Fitting a nanobody to a helix and loop on a bacterial protein

A surface that mixes hydrophobic patches with charges of both signs poses an awkward chemical problem. A binder has to cover the nonpolar parts, yet every charged group it buries gives up water and needs a partner in return. This was the situation on the target here, a ribosomal protein eL8/eL30/eS12/Gadd45 domain-containing protein from Selenomonadaceae. The binder was a nanobody, numbered sequentially along its chain instead of by an antibody scheme. Structures and outcomes alike came from computational prediction, with no assay behind them.

Target sequence: MSLEKLRSARRIAGVRQVQKAVMNGSAEMVFIASDADERVTHTLLAACAEKDVAVDRTATKDELGQRARLEVGAAAVAVLR

Starting nanobody: QVQLVESGGGLVQAGGSLRLSCGASGTNLIIELAGWYRQASGKQRELVASISLGLTTKYADSVKGRFTISRDNAKNTVYLQMNSLKPEDTAVYYCKAMILYRGILGPYWGQGTQVTVSS

Predicted complex (target, then binder):
Amino acid sequence: MSLEKLRSARRIAGVRQVQKAVMNGSAEMVFIASDADERVTHTLLAACAEKDVAVDRTATKDELGQRARLEVGAAAVAVLR
Amino acid sequence: QVQLVESGGGLVQAGGSLRLSCGASGTNLIIELAGWYRQASGKQRELVASISLGLTTKYADSVKGRFTISRDNAKNTVYLQMNSLKPEDTAVYYCKAMILYRGILGPYWGQGTQVTVSS
């Protein structure tokens, strides 16, 4: 996945919001922070499995927040179609 | 490249048992979520069973009490023990896994294995 797409693409942040986008088919790319708590992200991972959506696990919460231009870290971010 | 390879399908009489296996080829990979799906002729594909890295399992209502999913992390292998088989269990069974490899957690599908249950 291209890190460049997080800077310029339509995107959403937050585990619940990303999960909704995955389930309704609007998520093009999904990022889940490598240091996110598994309890927080487990249902999102299951949704990605159900919808055949690959997940980038290379970035930390701080890196995802920075690249998505957020004030704080993010456990999950999606790029929308 | 990571591949999933299924085995253990075949023809069995009603009431019999089969054990399906799904092995992930490759090194330095982690199966974070794995499951079995089935598709009968003319039907939509359905989830049969899933198992997480933390050993949380889920089953379709139609197989509860008859099927058991398990995993062997040392072999990167997931199993489906199918007991008390019924003709309605006849389908192609697909292994599916979310596998972490080189920082990407991606979906992988096996090729499918036929299970046929005769009356």
């Amino acid at each position: 996945m291209s890190l460049e797409k997080l800077r310029s693409a339509r995107r959403i942040a937050g585990v619940r919001q990303v999960q909704k986008a995955v389930m309704n088919g609007s998520a093009e790319m999904v990022f889940i922070a490598s240091d996110a708590d598994e309890r927080v992200t487990h249902t999102l991972l299951a949704a990605c499995a159900e919808k055949d959506v690959a997940v980038d696990r290379t970035a930390t919460k701080d890196e995802l927040g920075q690249r998505a231009r957020l004030e704080v870290g993010a456990a999950a971010v999606a790029v929308l179609r | 490249q990571v591949q999933l390879v299924e085995s253990g399908g075949g023809l069995v009489q009603a009431g019999g048992s089969l054990r399906l296996s799904c092995g992930a080829s490759g090194t330095n990979l982690i199966i974070e979520l794995a499951g079995w799906y089935r598709q009968a002729s003319g039907k939509q594909r359905e989830l049969v069973a899933s198992i997480s890295l933390g050993l949380t399992t889920k089953y379709a209502d139609s197989v509860k009490g008859r099927f058991t999913i398990s995993r062997d992390n040392a072999k990167n292998t997931v199993y489906l023990q199918m007991n008390s088989l019924k003709p309605e269990d006849t389908a192609v069974y697909y292994c599916k896994a979310m596998i972490l490899y080189r920082g990407i957690l991606g979906p992988y599908w096996g090729q499918g294995t036929q299970v046929t249950v005769s009356s």

The site ran from a target helix bearing Leu45, Cys48, Ala49 and Glu50 into a loop spanning Asp52 to Thr58. The nanobody met it mostly through CDR3, where Gly103 and Leu105 made backbone hydrogen bonds to the target's Arg57 and Val55, and Lys96 formed a salt bridge with the target's Asp52. From CDR1, Glu32 paired with the target's Arg57. This design was the first baseline, and each round was made from, and judged against, the best design up to that point.

Round 1 tried G103S in CDR3, where the glycine touched the target only through its backbone hydrogen bond to Arg57. The substitution was predicted to be neutral. Serine kept that bond and added contact with the target's Thr58, apparently too little to matter, so the baseline stood.

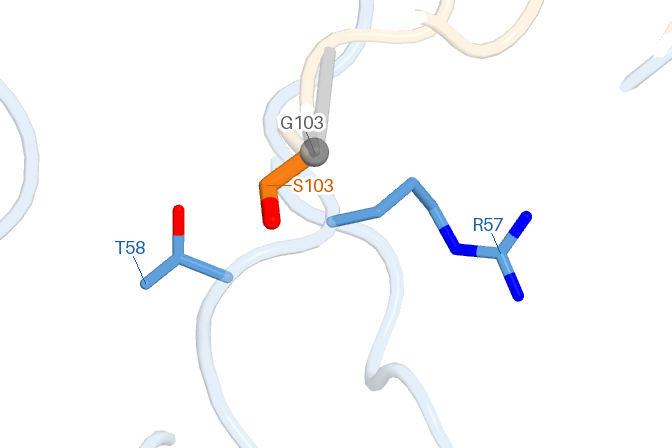
G103S beside the target's Arg57 and Thr58, with the old side chain in gray, the new one in orange and target residues in blue. The close-ups each come from a single predicted structure, whose polar contacts are dashed; the text follows the consensus of the predictions, so the two can differ.

Round 2 combined S52Y+M98W+L105E. The nanobody's Ser52, in CDR2, grazed the target's His42; Met98 lay against Cys48 and Ala49; and Leu105 rested on Leu45 while its backbone bonded to Val55. Together the changes were predicted to impair binding, and no reliable pose emerged. Extra bulk or a charge on a hydrophobic patch could have been responsible, but their effects could not be separated.

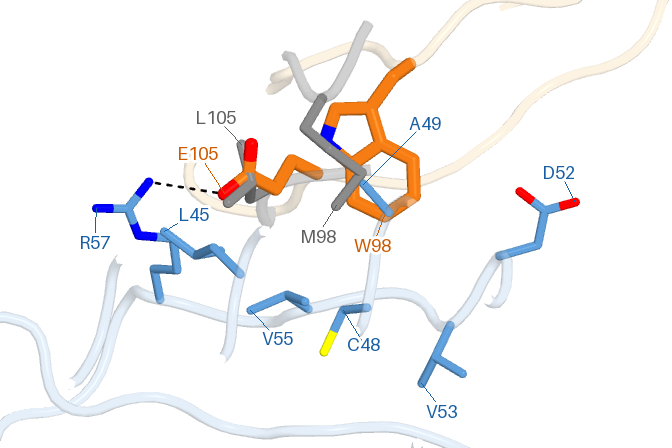
M98W and L105E among target residues including Leu45, Cys48, Ala49 and Val55.

In round 3, L105Y alone replaced that leucine on the target's Leu45. It was predicted to be deleterious, leaving the placement of the nanobody uncertain. A rigid ring with a polar tip may have fitted poorly where an aliphatic chain had been.

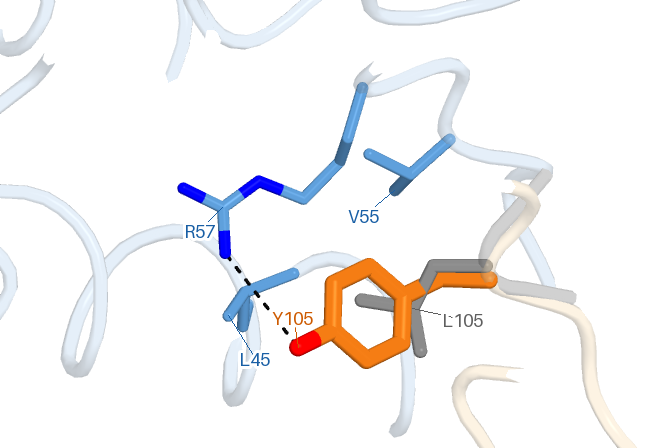
L105Y with the target's Leu45, Val55 and Arg57.

Round 4 made three CDR3 substitutions, K96R+I104R+P107W. Besides pairing with the target's Asp52, Lys96 touched Ala49 and hydrogen-bonded to its backbone. Ile104 leaned on Asp56, and Pro107 on Asp52 and Ala54. The set was predicted to impair binding and gave no dependable complex. All three replacements were larger, so crowding was plausible, though none could be singled out.

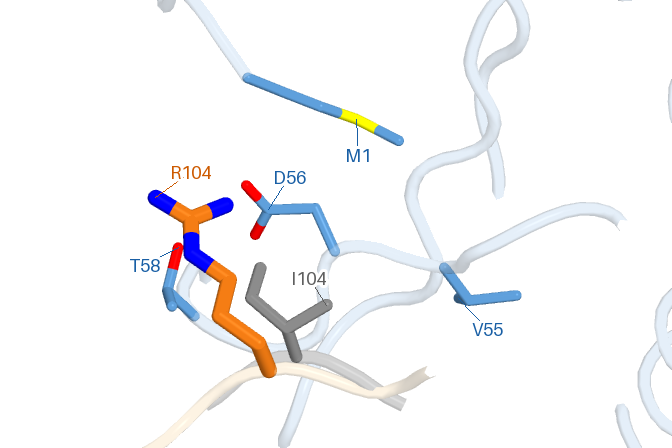
I104R, with the variant laid onto the earlier design's pose, near the target's Val55, Asp56 and Thr58.

Round 5 changed only the proline that sat against the target's Asp52 and Ala54, with P107M. This was predicted to be deleterious, and the binding geometry became uncertain. Proline restricts its own backbone, so a flexible methionine may have loosened the end of CDR3.

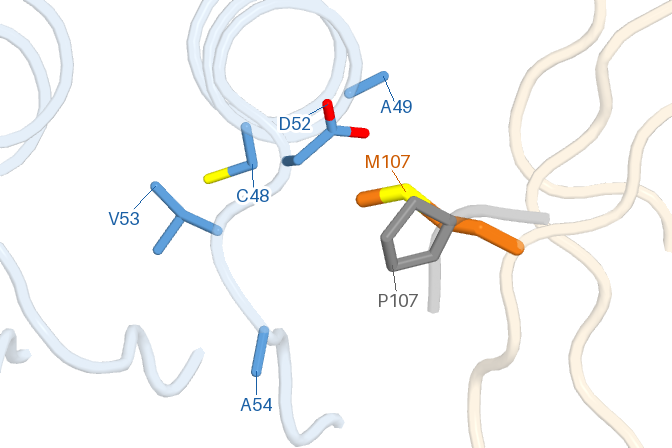
P107M near the target's Asp52, Val53 and Ala54.

Round 6 put a short acid in place of the same proline, P107D, again next to the target's Asp52 and Ala54. It was predicted to impair binding, with no trustworthy pose. Repulsion from Asp52 might have contributed, but uncharged methionine had also fared badly, making loss of the proline ring the simpler explanation.

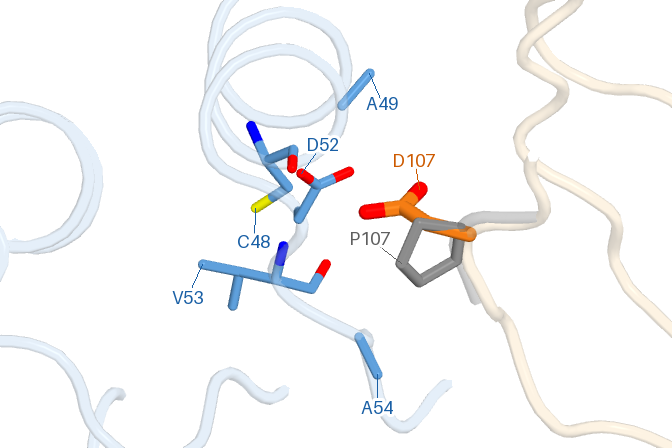
P107D, with the variant laid onto the earlier design's pose, near the target's Asp52, Val53 and Ala54.

Round 7 tested L100D, at a CDR3 leucine that lay against the target's Arg57. The substitution was predicted to improve binding and entered the baseline. Yet Asp100 made no consistent contact with the target, and the nanobody's Met98 lost touch with Cys48. An acid near an arginine could have helped through longer-range attraction, but the contacts did not explain the gain.

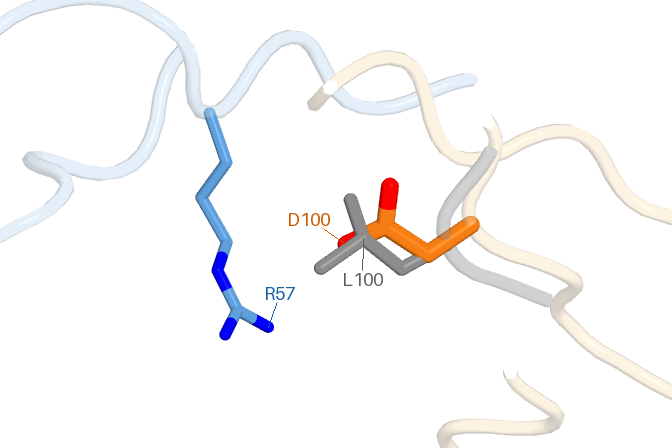
L100D beside the target's Arg57.

Round 8 applied G103N+I104L+L105F to the CDR3 stretch along the target loop. Gly103 bonded to the backbone of Arg57, Ile104 had been lying against Asp56, and Leu105 now touched Leu45, Val55 and Arg57 while keeping its backbone bond. The trio was predicted to be strongly deleterious, and no convincing pose remained. Phenylalanine recalled the earlier tyrosine at 105, although either neighboring change could also have disturbed the backbone pairing.

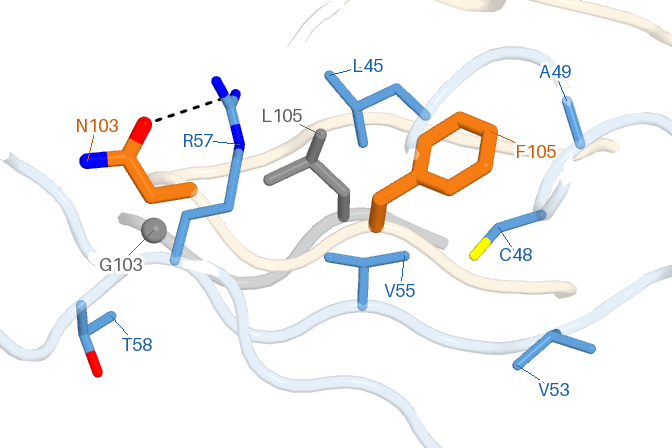
L105F and G103N with target residues including Leu45, Val55, Arg57 and Thr58.

Round 9 exchanged one base for another with R102K, where the CDR3 arginine only brushed the target's Thr58. The predicted effect was neutral, and the baseline kept its arginine. Lysine made the same glancing contact, as might be expected of a conservative change at the edge of an interface.

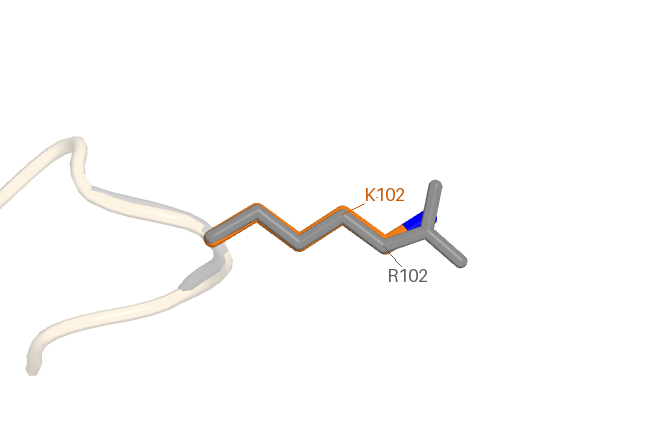
R102K, with no target residue close enough to be drawn.

Round 10 returned to the proline on the target's Asp52 and Ala54 with P107L. This was predicted to impair binding severely, and the nanobody could not be placed with confidence. Flexible, acidic and branched replacements had now each done worse, suggesting that the proline's shape or backbone constraint counted for more than hydrophobicity.

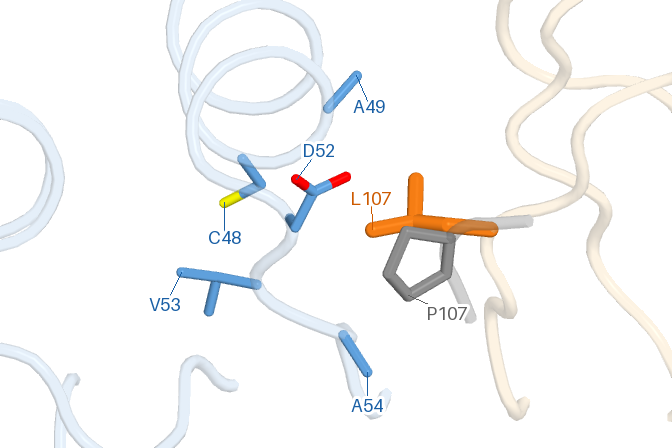
P107L near the target's Asp52, Val53 and Ala54.

Round 11 brought together R102E+L105I+P107E. Arg102 skimmed the target's Thr58, Leu105 contacted Leu45, Val55 and Arg57, and Pro107 met Asp52 and Ala54. The combination was predicted to be strongly deleterious and yielded no reliable structure of the complex. Removing the proline might have been enough, so little could be concluded about the other two substitutions.

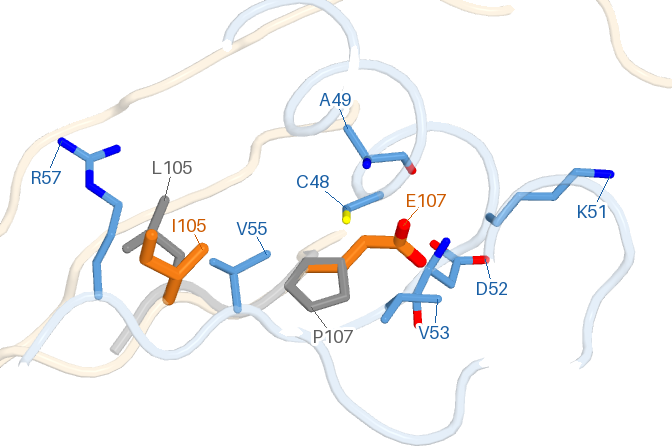
L105I and P107E, with the variant laid onto the earlier design's pose, near target residues including Asp52, Val55 and Arg57.

Round 12 moved to CDR1 with L33K, replacing a leucine that rested on Ala46 of the target helix. It was predicted to improve binding greatly and became part of the baseline. The pose shifted, and Lys33 lay along the target's Ala49 and Glu50, hydrogen-bonded to the backbone of both and formed a salt bridge with Asp52. Carbonyls at the end of a helix lack their usual partners, so an ammonium group that reached them and a nearby acid was probably well placed.

The shift also let the nanobody's Lys58, in CDR2, pair with the target's Glu50. Its Glu32 left Arg57 to lie against Leu45 and Ala49, Lys96 lost its hydrogen bond to Ala49, and Leu105 came away from Arg57. The gain may therefore have reflected the whole rearrangement.

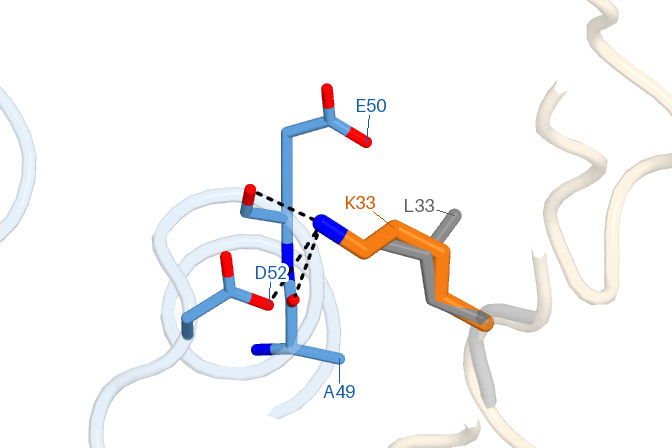
L33K with the target's Ala49, Glu50 and Asp52, the old binder laid onto the new pose.

Round 13 tried E32A+G103S+L105M. Glu32 now sat on the target's Leu45 and Ala49, Gly103 held its backbone bond to Arg57, and Leu105 covered Leu45, Cys48, Ala49 and Val55. The set was predicted to be beneficial, and all three were carried forward. Ala32 only grazed Ala49, Ser103 added packing against Arg57, and Met105 kept the leucine's partners, with both backbone bonds intact. The nanobody's Ile104 moved from Asp56 to Thr58. Taking an acid off a hydrophobic patch may have helped, as may methionine's flexibility, but neither was tested alone, and G103S had been neutral in the earlier pose.

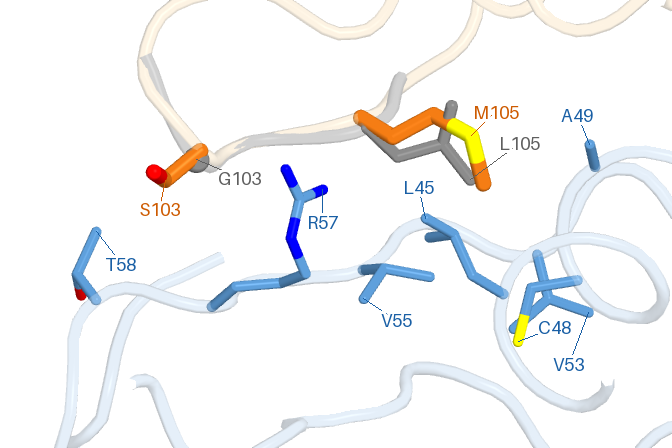
L105M and G103S with target residues including Leu45, Cys48, Ala49, Val55 and Arg57.

Round 14 made the substitution D100Y, at an aspartate that in this baseline formed a salt bridge with the target's Arg57. The change was predicted to impair binding. Tyrosine packed against the arginine, and the nanobody's Ile104 regained contact with Asp56, but the charge pair was gone. Aspartate had now outperformed both leucine and tyrosine, suggesting that negative charge suited this position better than nonpolar contact.

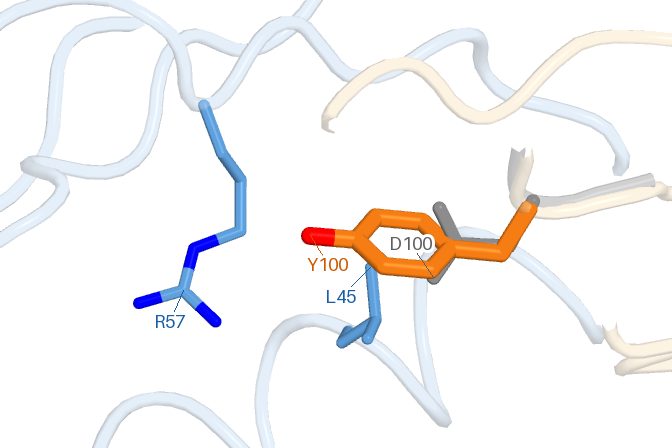
D100Y with the target's Leu45 and Arg57.

Round 15 tested K33R, where the lysine touched the target's Ala49 and Glu50, bonded to the Glu50 backbone and paired with Asp52. Its predicted effect was deleterious. Arginine packed against Glu50 and formed a salt bridge with it, giving up the other interactions. Positive charge alone was evidently insufficient, and lysine's compact tip probably fitted the end of the helix better.

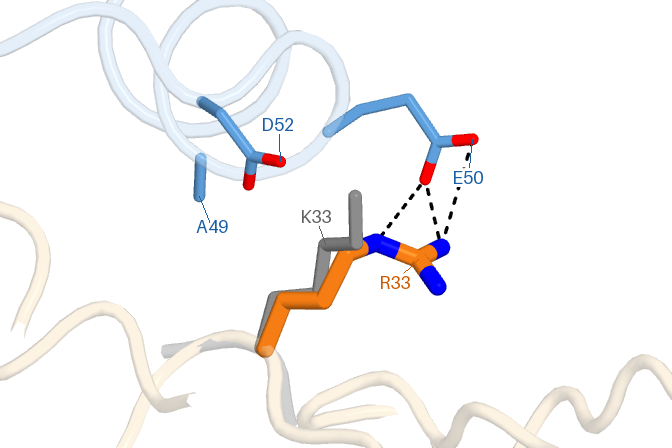
K33R with the target's Ala49, Glu50 and Asp52.

Round 16 combined M98R+D100V+S103W in CDR3. Met98 by now lay against the target's Asp52, Asp100 paired with Arg57, and Ser103 met that arginine through both packing and a backbone bond. The result was predicted to be strongly deleterious, with no credible pose. Losing the acid at 100 fitted the earlier pattern, though the two bulky additions could have contributed.

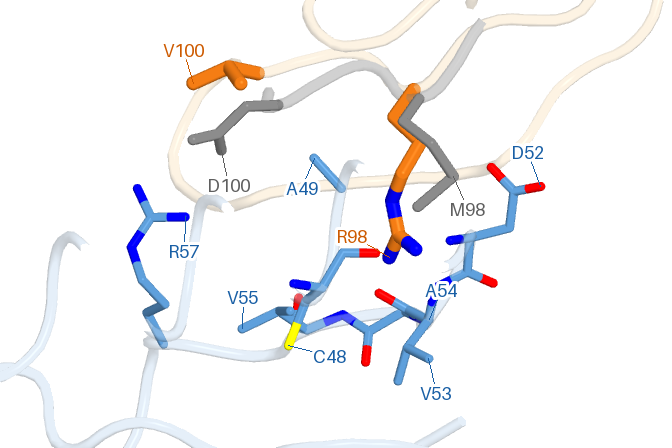
M98R and D100V, with the variant laid onto the earlier design's pose, near target residues including Asp52 and Arg57.

Round 17 introduced K33D+K58R+S103G. Lys33 engaged the target's Ala49, Glu50 and Asp52, Lys58 paired with Glu50, and Ser103 lay against Arg57. These substitutions were predicted to impair binding severely. Asp33 touched only Ala49, Arg58 found no steady partner, and Gly103 retained just the backbone bond, while Ile104 again reached Asp56. Placing an acid beside two target acids was the likeliest cause, although it was not isolated.

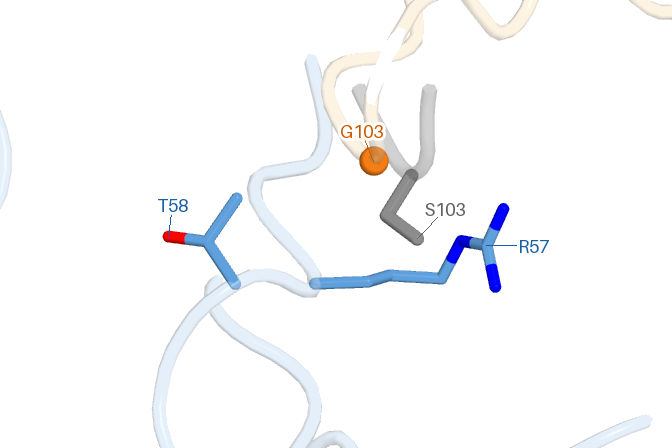
S103G beside the target's Arg57 and Thr58.

Round 18 tried K58E+K96R+S103L. The nanobody's Lys58 and Lys96 formed salt bridges with the target's Glu50 and Asp52, respectively, and Ser103 contacted Arg57. The combination was predicted to be deleterious. Arg96 and Leu103 preserved their predecessors' contacts and Ile104 touched Asp56, but Glu58 made no lasting contact and Lys33 lost its bridge to Asp52. Weaker pairing with the target's acids was a reasonable explanation, without identifying a single culprit.

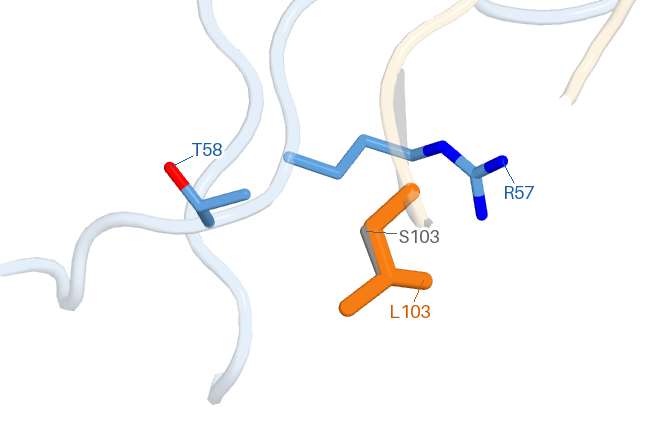
S103L beside the target's Arg57 and Thr58.

The best design overall was the baseline from round 13, carrying E32A+L33K+L100D+G103S+L105M. It was predicted to bind far better than the starting nanobody, and its interface was modelled with confidence.

Final nanobody: QVQLVESGGGLVQAGGSLRLSCGASGTNLIIAKAGWYRQASGKQRELVASISLGLTTKYADSVKGRFTISRDNAKNTVYLQMNSLKPEDTAVYYCKAMIDYRSIMGPYWGQGTQVTVSS

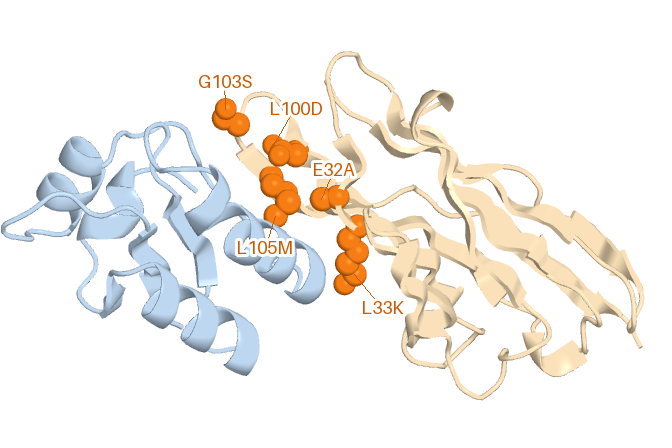
The whole final complex, with the target in pale blue, the binder in pale orange and side chains that differ from the start as orange spheres.

For this target, the predictions favored a binder with positive charge at the end of the helix and negative charge farther along the loop. Lysine at nanobody position 33 was the clearest preference, reaching the target's Asp52 and the Glu50 backbone in a way arginine did not. Lys58 and Lys96 supported it by pairing with Glu50 and Asp52, and Met98 packed against Asp52. Opposite the target's Arg57, the preferred residue was aspartate at 100.

Between those charges, the predictions favored a nonaromatic, hydrophobic side chain at 105, methionine or leucine, over the target's Leu45, Cys48, Ala49 and Val55. Backbone bonds from 103 and 105 held CDR3 along the target loop, with a small residue sufficient at 103 and Ile104 resting on Thr58. The changes to avoid were tyrosine at 105, loss of the acid at 100 and, on evidence from combined substitutions only, acids at 33 or 58. Pro107 also looked worth keeping, since every replacement was predicted to be deleterious, although all were tested before the pose shifted and the proline was not among the final contacts.